# A minibinder for the helix and loop surface of a receiver protein

An isoleucine flanked by methionines lies at the centre of the site studied here, on a response regulator receiver protein from Sphingomonadaceae. Acidic residues border it on the same helix, and a neighbouring loop adds a proline and a phenylalanine.

Target sequence: MLGEHMPGVRQTPSNRSSDELVGRLLYVEDNAQIAEITCMMMEDMGLEITQAASAEEALLIAGDGELQFDMVLTDVVMPGLSGVQLARRLNRRWPDLPIVLVSGFSDELAAGYGAQYELLRKPFTRGALLGTLQRHLDGEFYQTV

Starting design, a minibinder of 63 residues: SVKRLSPAELHKMTSEDLYFYYMEIYYGVEDPELRALMIEEFMKTFNEIRRERRASRGGRRRQ

Co-folded model of the target and the binder:
């Protein structure tokens, strides 16, 4: 199957900076390989990434003190607590913390959660990832004016 | 089906291209044993690529 997205004909100015984002992101993904590869893309954007391999680990990392992250990116389907359950627990404590759910193409459950949380479907382009992250991280800057 | 790319081909790919290639294996290779083998082969080269590119990106050194 030929994909039109492979040629890279969508020319963007190369001078948009490879470090377009500033922020601390908690990334929750139970597949170590997917986590490493996705982290490479996000690091290329300039983000500081903290990885958790499960919702339970993410809760331990977030702790009960001052919020150390500007946003969360979490897979929906994981062993143990789901990404939706994680998101709800984090937002109970930090209601304004942006949380984006990541779902696979075959994850039917994600269709019902799009009303509560922004959903990013795998596989995603660098542009889709960047745009999603930008919307939530740019909102942080308005708070200081 | 998903094409097996050589290490030399992988080393030329962007992080986005590497991501999509991995996802083609993960979602597109139906045989779990073949899928695992292809992921293992890919990750060996990917780890080299990531190490080399991290070194290039942070290449300023103070003596």
């Amino acid at each position: 199957m030929l994909g039109e997205h492979m040629p890279g004909v969508r020319q963007t100015p190369s001078n948009r900076s490879s470090d377009e984002l500033v922020g601390r992101l908690l990334y929750v993904e139970d597949n170590a390989q997917i986590a490493e590869i996705t982290c490479m893309m996000m690091e290329d954007m300039g983000l500081e990434i903290t990885q958790a391999a499960s919702a339970e680990e993410a809760l331990l990392i977030a702790g009960d003190g001052e919020l150390q992250f500007d946003m969360v990116l979490t897979d929906v389907v994981m062993p143990g607590l789901s990404g939706v359950q994680l998101a709800r627990r984090l937002n109970r404590r930090w209601p304004d913390l942006p949380i984006v759910l990541v779902s696979g193409f075959s994850d039917e459950l994600a269709a019902g959660y799009g009303a509560q949380y922004e959903l990013l479907r795998k596989p995603f382009t660098r542009g889709a990832l960047l745009g999603t992250l930008q919307r939530h991280l740019d909102g942080e800057f308005y708070q200081t004016v | 089906s998903v094409k097996r790319l050589s290490p030399a081909e992988l080393h030329k790919m962007t992080s986005e291209d590497l991501y999509f290639y991995y996802m083609e294996i993960y979602y597109g290779v139906e045989d779990p044993e073949l899928r695992a083998l292809m992921i293992e082969e890919f990750m060996k080269t990917f780890n080299e690529i990531r190490r080399e590119r991290r070194a290039s990106r942070g290449g300023r050194r103070r003596q």

All structures are computed, and the effect of each substitution is estimated from the modelled interface rather than measured.

The central isoleucine is the target's I37, with M40 and M41 a turn away and E36, E43 and D44 forming the acidic border. The binder's second helix contacts this helix and the target loop from P123 to R126, while its third helix runs along the target from Q33 to D44. Each mutant is made from, and compared with, the best design so far.

## The central patch and its surroundings

Y19R+F46R sharply decreases predicted affinity. In the starting design, Y19 on the second helix lies against the target's I37, M41, P123 and F124 and hydrogen bonds to the F124 backbone, while F46 on the third covers the target's E36, I37 and M40. The mutant cannot be placed reliably, plausibly because charged groups are costly to bury on this largely nonpolar surface.

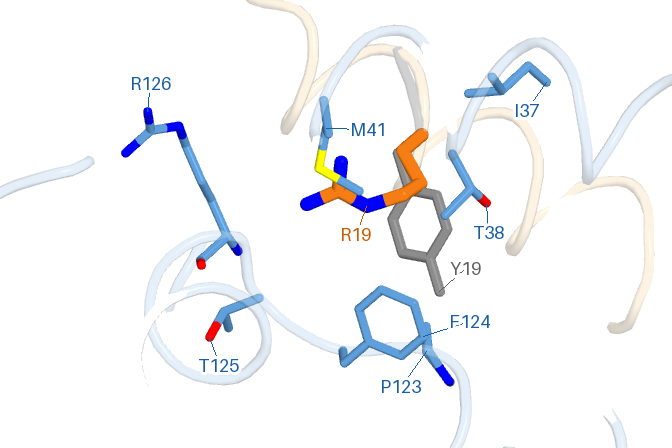
Y19R, laid onto the earlier pose, with the old side chain gray, the new one orange and target residues, including I37, M41 and F124, blue. Throughout, dashed lines are the polar contacts of just the one model drawn; the discussion ignores those that don't recur across predictions.

With Y19L+F46M, predicted affinity again decreases greatly. Both replacements are hydrophobic, yet no dependable binding arrangement emerges. Nonpolar character alone seems insufficient: a broad ring at one or both positions, or the tyrosine's hydrogen bond, probably matters too.

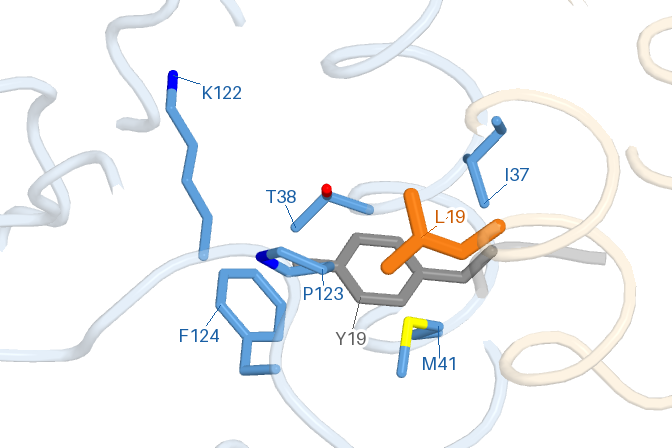
Y19L beside target residues I37, M41, P123 and F124.

R50M+R57L decreases predicted affinity. These third-helix arginines form salt bridges with the target's E43 and D44, respectively, and R50 also rests on its M40. The new methionine only grazes E36 and M40, and the leucine finds no stable partner. A contact gained between binder Y27 and target F105 apparently fails to compensate.

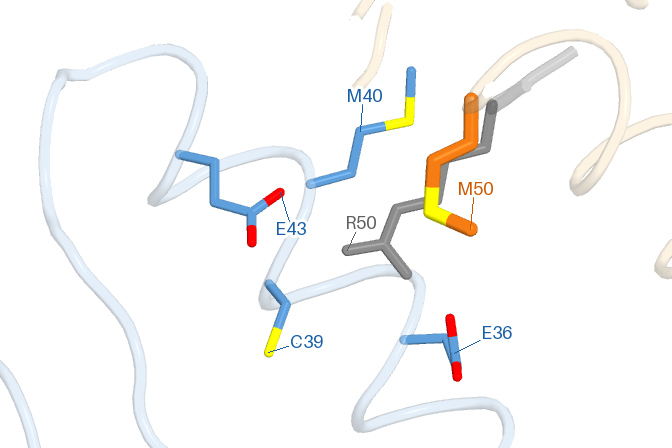
R50M near target residues E36, M40 and E43.

A large decrease in predicted affinity follows F42N. The original third-helix phenylalanine presses against the target's I37, and with asparagine the binder has no convincing position. A small polar amide presumably covers the isoleucine poorly and may also weaken packing within the binder.

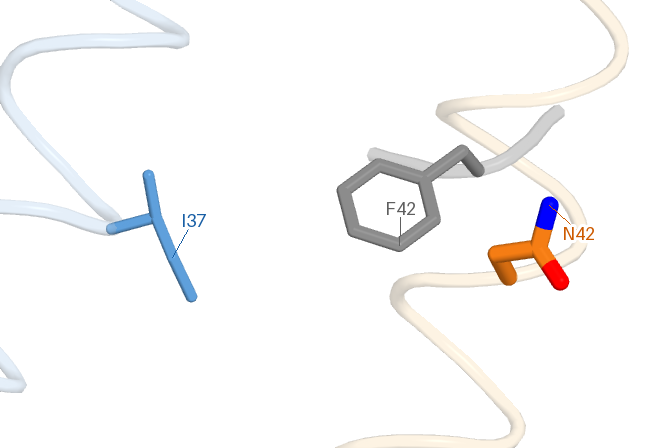
F42N opposite target residue I37.

Predicted affinity decreases with Y22S+F46T. Binder Y22, on the second helix, spans the target's Q33, I34 and I37, whereas serine holds none of them. Threonine at 46 retains I37 but gives up E36 and M40. Although binder L18 and M43 gain contacts with target I37 and A32, respectively, the smaller side chains probably leave too much of the helix uncovered.

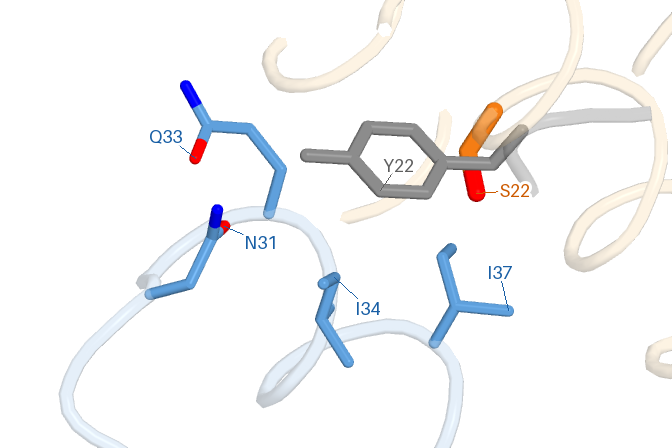
Y22S with target residues Q33, I34 and I37.

E16H+R53H leaves predicted affinity essentially unchanged. Like the glutamate, binder H16 touches the target's T125 and R126 and hydrogen bonds to the R126 backbone, and it also reaches M41. Binder H53 keeps the arginine's contact with target M40 and adds a hydrogen bond to D44. Histidine appears to fill both roles without a net benefit, and the pair is not carried forward.

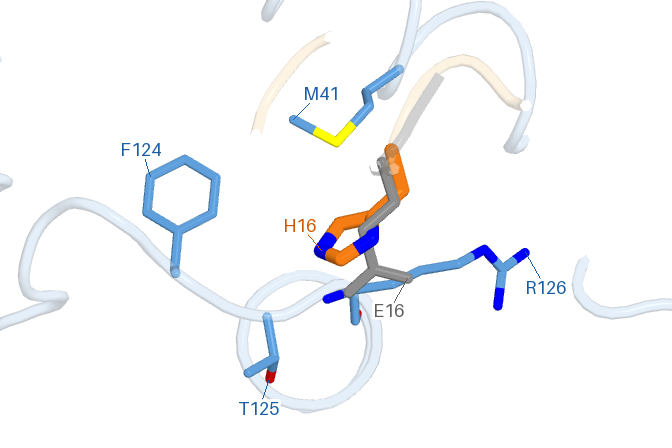
E16H beside target residues M41, T125 and R126.

L18K causes a steep decrease in predicted affinity. This second-helix leucine only brushes the target's I37 and M40, so its direct contacts hardly explain why the mutant lacks a reliable pose. Lysine may disturb the binder's core or bring charge too near the hydrophobic patch.

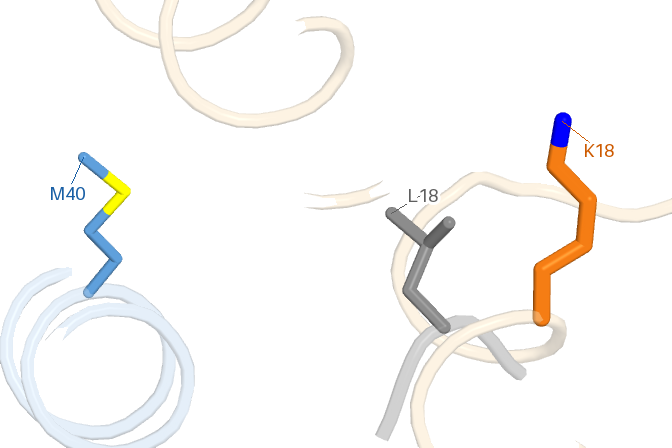
L18K near target residue M40.

For S15E+Y26L, predicted affinity decreases greatly. Early in the second helix, S15 fits against the target's M40 and M41 and hydrogen bonds to D44; at the far end, Y26 skims the target's N31. The mutant has no trustworthy placement. A longer, negative side chain beside D44 is a plausible cause, although the substitutions are not separated.

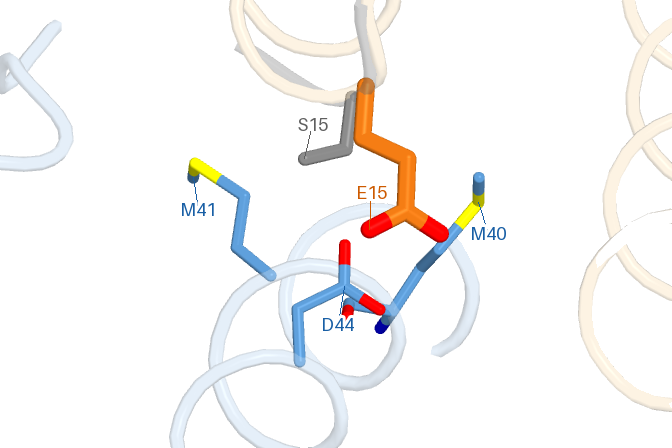
S15E, laid onto the earlier pose, with target residues M40, M41 and D44.

I39Y+F46H also brings a large decrease in predicted affinity. On the third helix, I39 originally meets the target's Q33 and F46 covers the central patch, but the mutant complex is too uncertain to assign contacts. Tyrosine may be too bulky at 39, histidine too polar at 46, or both.

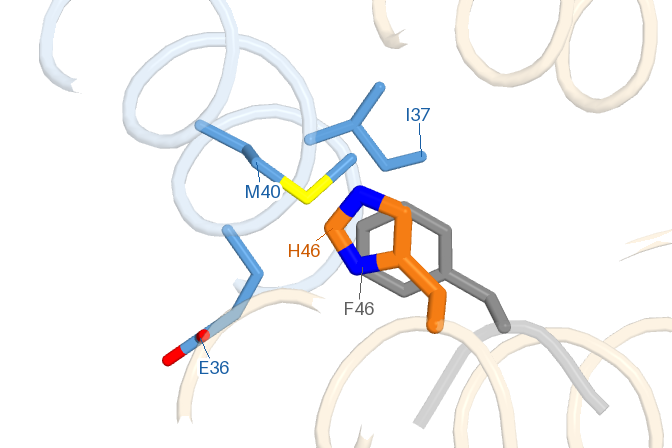
F46H facing target residues E36, I37 and M40.

F46Y alone decreases predicted affinity. Tyrosine preserves the ring's contacts with the target's E36, I37 and M40 and adds a hydrogen bond to the E36 backbone, so the contacts do not explain the loss. Removing water from the hydroxyl may cost more than the new bond returns.

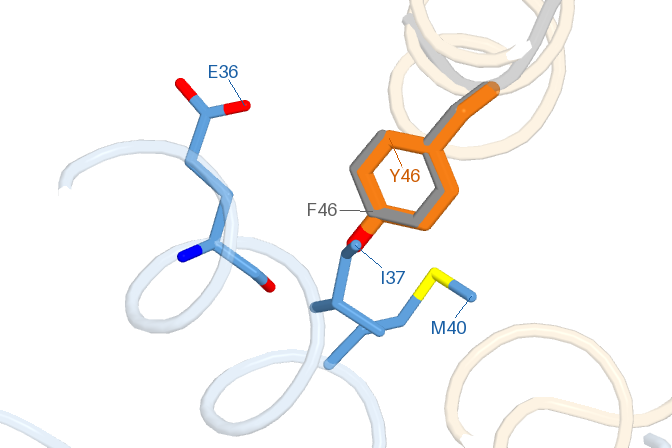
F46Y with target residues E36, I37 and M40, the old binder laid onto the new pose.

## The acidic border and the adjoining core

Y26K+R50Y increases predicted affinity, and this mutant replaces the starting design as the best design so far. Binder K26, like the tyrosine before it, scarcely reaches the target's N31. Binder Y50 exchanges the salt bridge to target E43 for a hydrogen bond and lies against both M40 and E43, while binder S15 loses contact with M40. A ring with a polar tip seems well suited to this boundary between nonpolar and acidic surface, though either substitution could contribute.

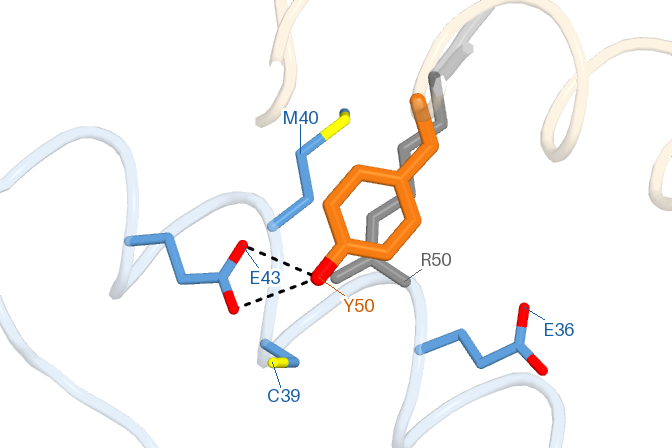
R50Y beside target residues E36, M40 and E43.

On this new background, S15T+M43F sharply decreases predicted affinity. Threonine keeps the serine's contact with target M41 and its hydrogen bond to D44, and both it and binder R53 now touch target M40. On the third helix, M43 meets the target's Q33 and E36, whereas phenylalanine meets Q33 and I37. These modest differences do not account for so large a loss; crowding by either bulkier side chain is one possibility.

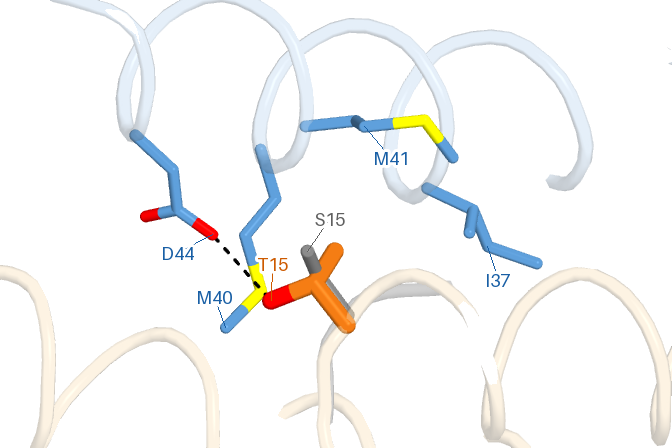
S15T among target residues I37, M40, M41 and D44.

Predicted affinity decreases greatly with I39R. Binder I39 now makes only glancing contact with the target's Q33, yet arginine leaves the complex without a reliable arrangement. Together with the earlier mutant containing I39Y, this suggests that a compact nonpolar residue here supports the binder's own structure.

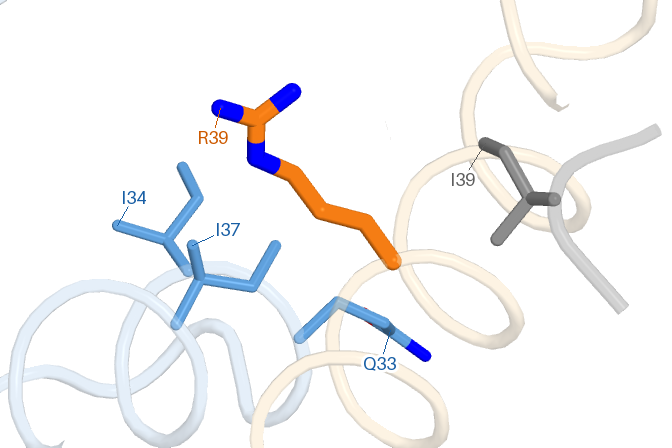
I39R, laid onto the earlier pose, near target residues Q33, I34 and I37.

Y19Q produces a large decrease in predicted affinity. Glutamine retains the hydrogen bond to the target's F124 backbone and still touches I37 and M41, but it loses the tyrosine's packing against P123 and F124. Binder F20 also parts from those loop residues, and binder M23 from target I34, although S15 regains target M40. The hydrogen bond thus seems insufficient without the ring, which probably seats the second helix against the loop.

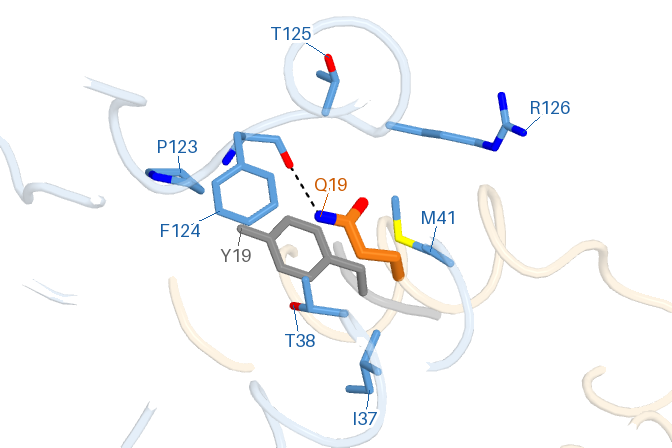
Y19Q with target residues I37, M41, P123 and F124.

With S15K, the decrease in predicted affinity is again large. Serine sits against the target's M41 and bonds to D44, whereas the lysine mutant has no credible placement, despite a charge that complements D44. Since the mutants carrying glutamate or threonine here also fare badly, limited space is the likeliest common explanation.

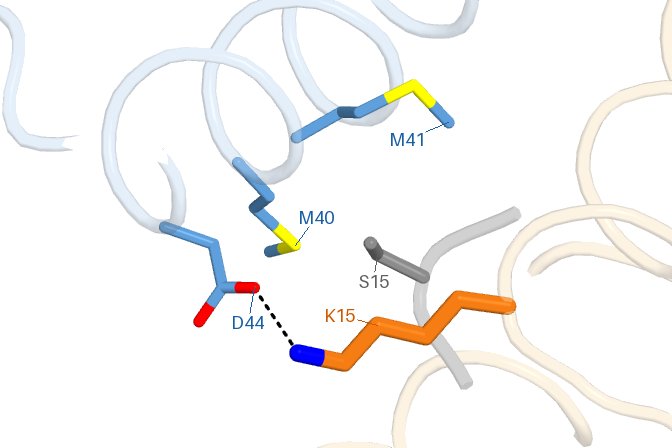
S15K beside target residues M40, M41 and D44.

Predicted affinity increases with N47R, which joins Y26K+R50Y in the best design so far. The third-helix asparagine hardly reaches the target's E36, but arginine forms a salt bridge with it, and binder M43 gains contact with target I37. The longer, positive side chain appears to engage the acidic border without sacrificing central packing.

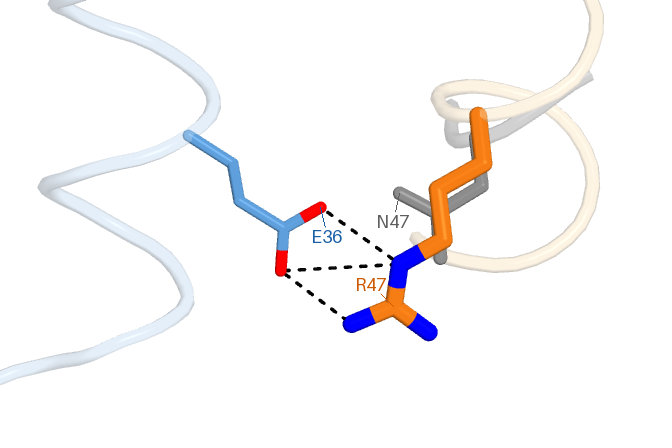
N47R opposite target residue E36.

R57E makes little difference to predicted affinity and is not retained. Binder R57 rests on the target's E43 and forms salt bridges with E43 and D44; glutamate instead puts a like charge near D44. Binder R53 gains target M40, and binder E16 loses target T125. Water probably screens these peripheral charges, which suggests that the earlier loss with R50M+R57L owes more to position 50.

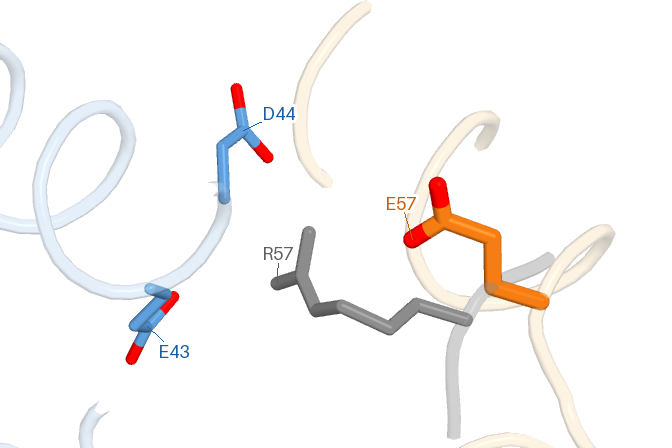
R57E near target residues E43 and D44.

M43K+R54L decreases predicted affinity. Binder M43 covers the target's Q33, E36 and I37, of which lysine keeps only Q33, and leucine at 54 gives up the salt bridge to target E43 without finding another partner. Binder F42 gains target Q33, but S15 loses its hydrogen bond to target D44 and Y19 its contact with target I37. Reduced packing and the missing charge pair may both contribute.

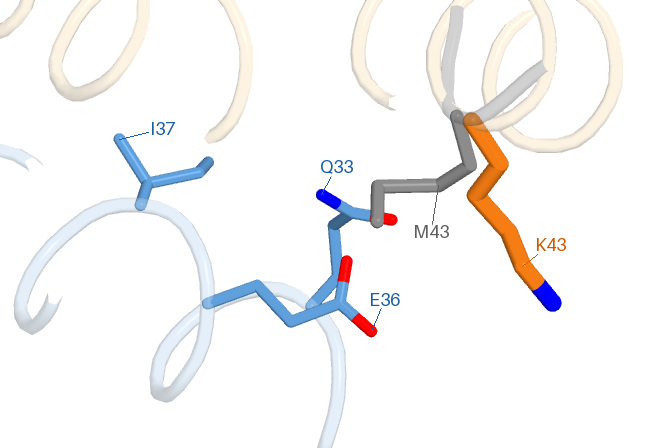
M43K with target residues Q33, E36 and I37.

## The loop around P123

A decrease in predicted affinity follows F20K. On the second helix, F20 lies across the target's P123, F124 and T125, whereas lysine makes no lasting contact. The binder shifts, and its E16 separates from target T125. Aromatic rings often stack well on proline, and a flexible, charged chain probably cannot supply the same flat surface.

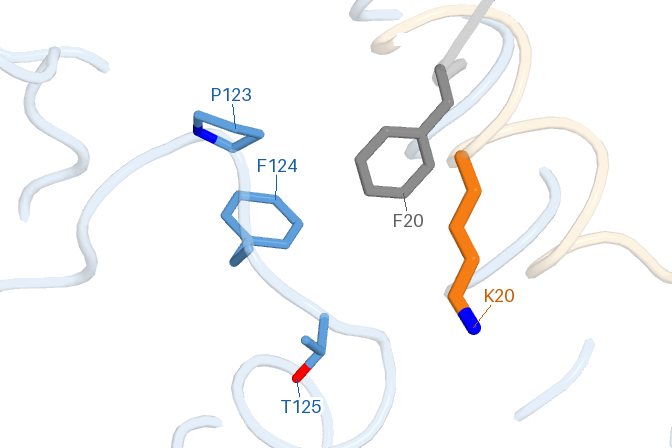
F20K beside target residues P123, F124 and T125.

## What the site asks of a binder

The best design overall carries Y26K+N47R+R50Y. Its predicted affinity is far higher than that of the starting design, and its interface is modelled with confidence.

Final sequence: SVKRLSPAELHKMTSEDLYFYYMEIKYGVEDPELRALMIEEFMKTFREIYRERRASRGGRRRQ

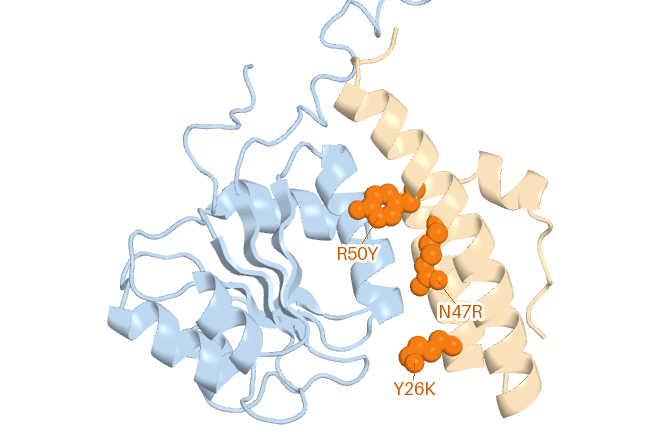
The whole final complex, with the target pale blue, the binder pale orange and the side chains that differ from the start as orange spheres.

The predictions favor an aromatic core around the target's I37, built from binder Y19, Y22, F42 and F46, with F20 covering the adjacent loop. Position 19 does best as tyrosine, which combines a ring with a hydrogen bond to the target backbone, and position 46 as phenylalanine, without a hydroxyl. Around this core they favor a small serine at 15, aliphatic residues at 18 and 39 and, less certainly, methionine at 43.

Along the acidic border, the preferred binder offers arginine at 47 to the target's E36, and tyrosine at 50 and arginine at 54 to its E43. The evidence for Y50 and R54, as for Y22 and K26, comes only from paired substitutions. Binder positions 16, 53 and 57 appear more tolerant. The predictions argue against shrinking the central rings, enlarging position 15, or placing charge in the hydrophobic core and the residues that support it.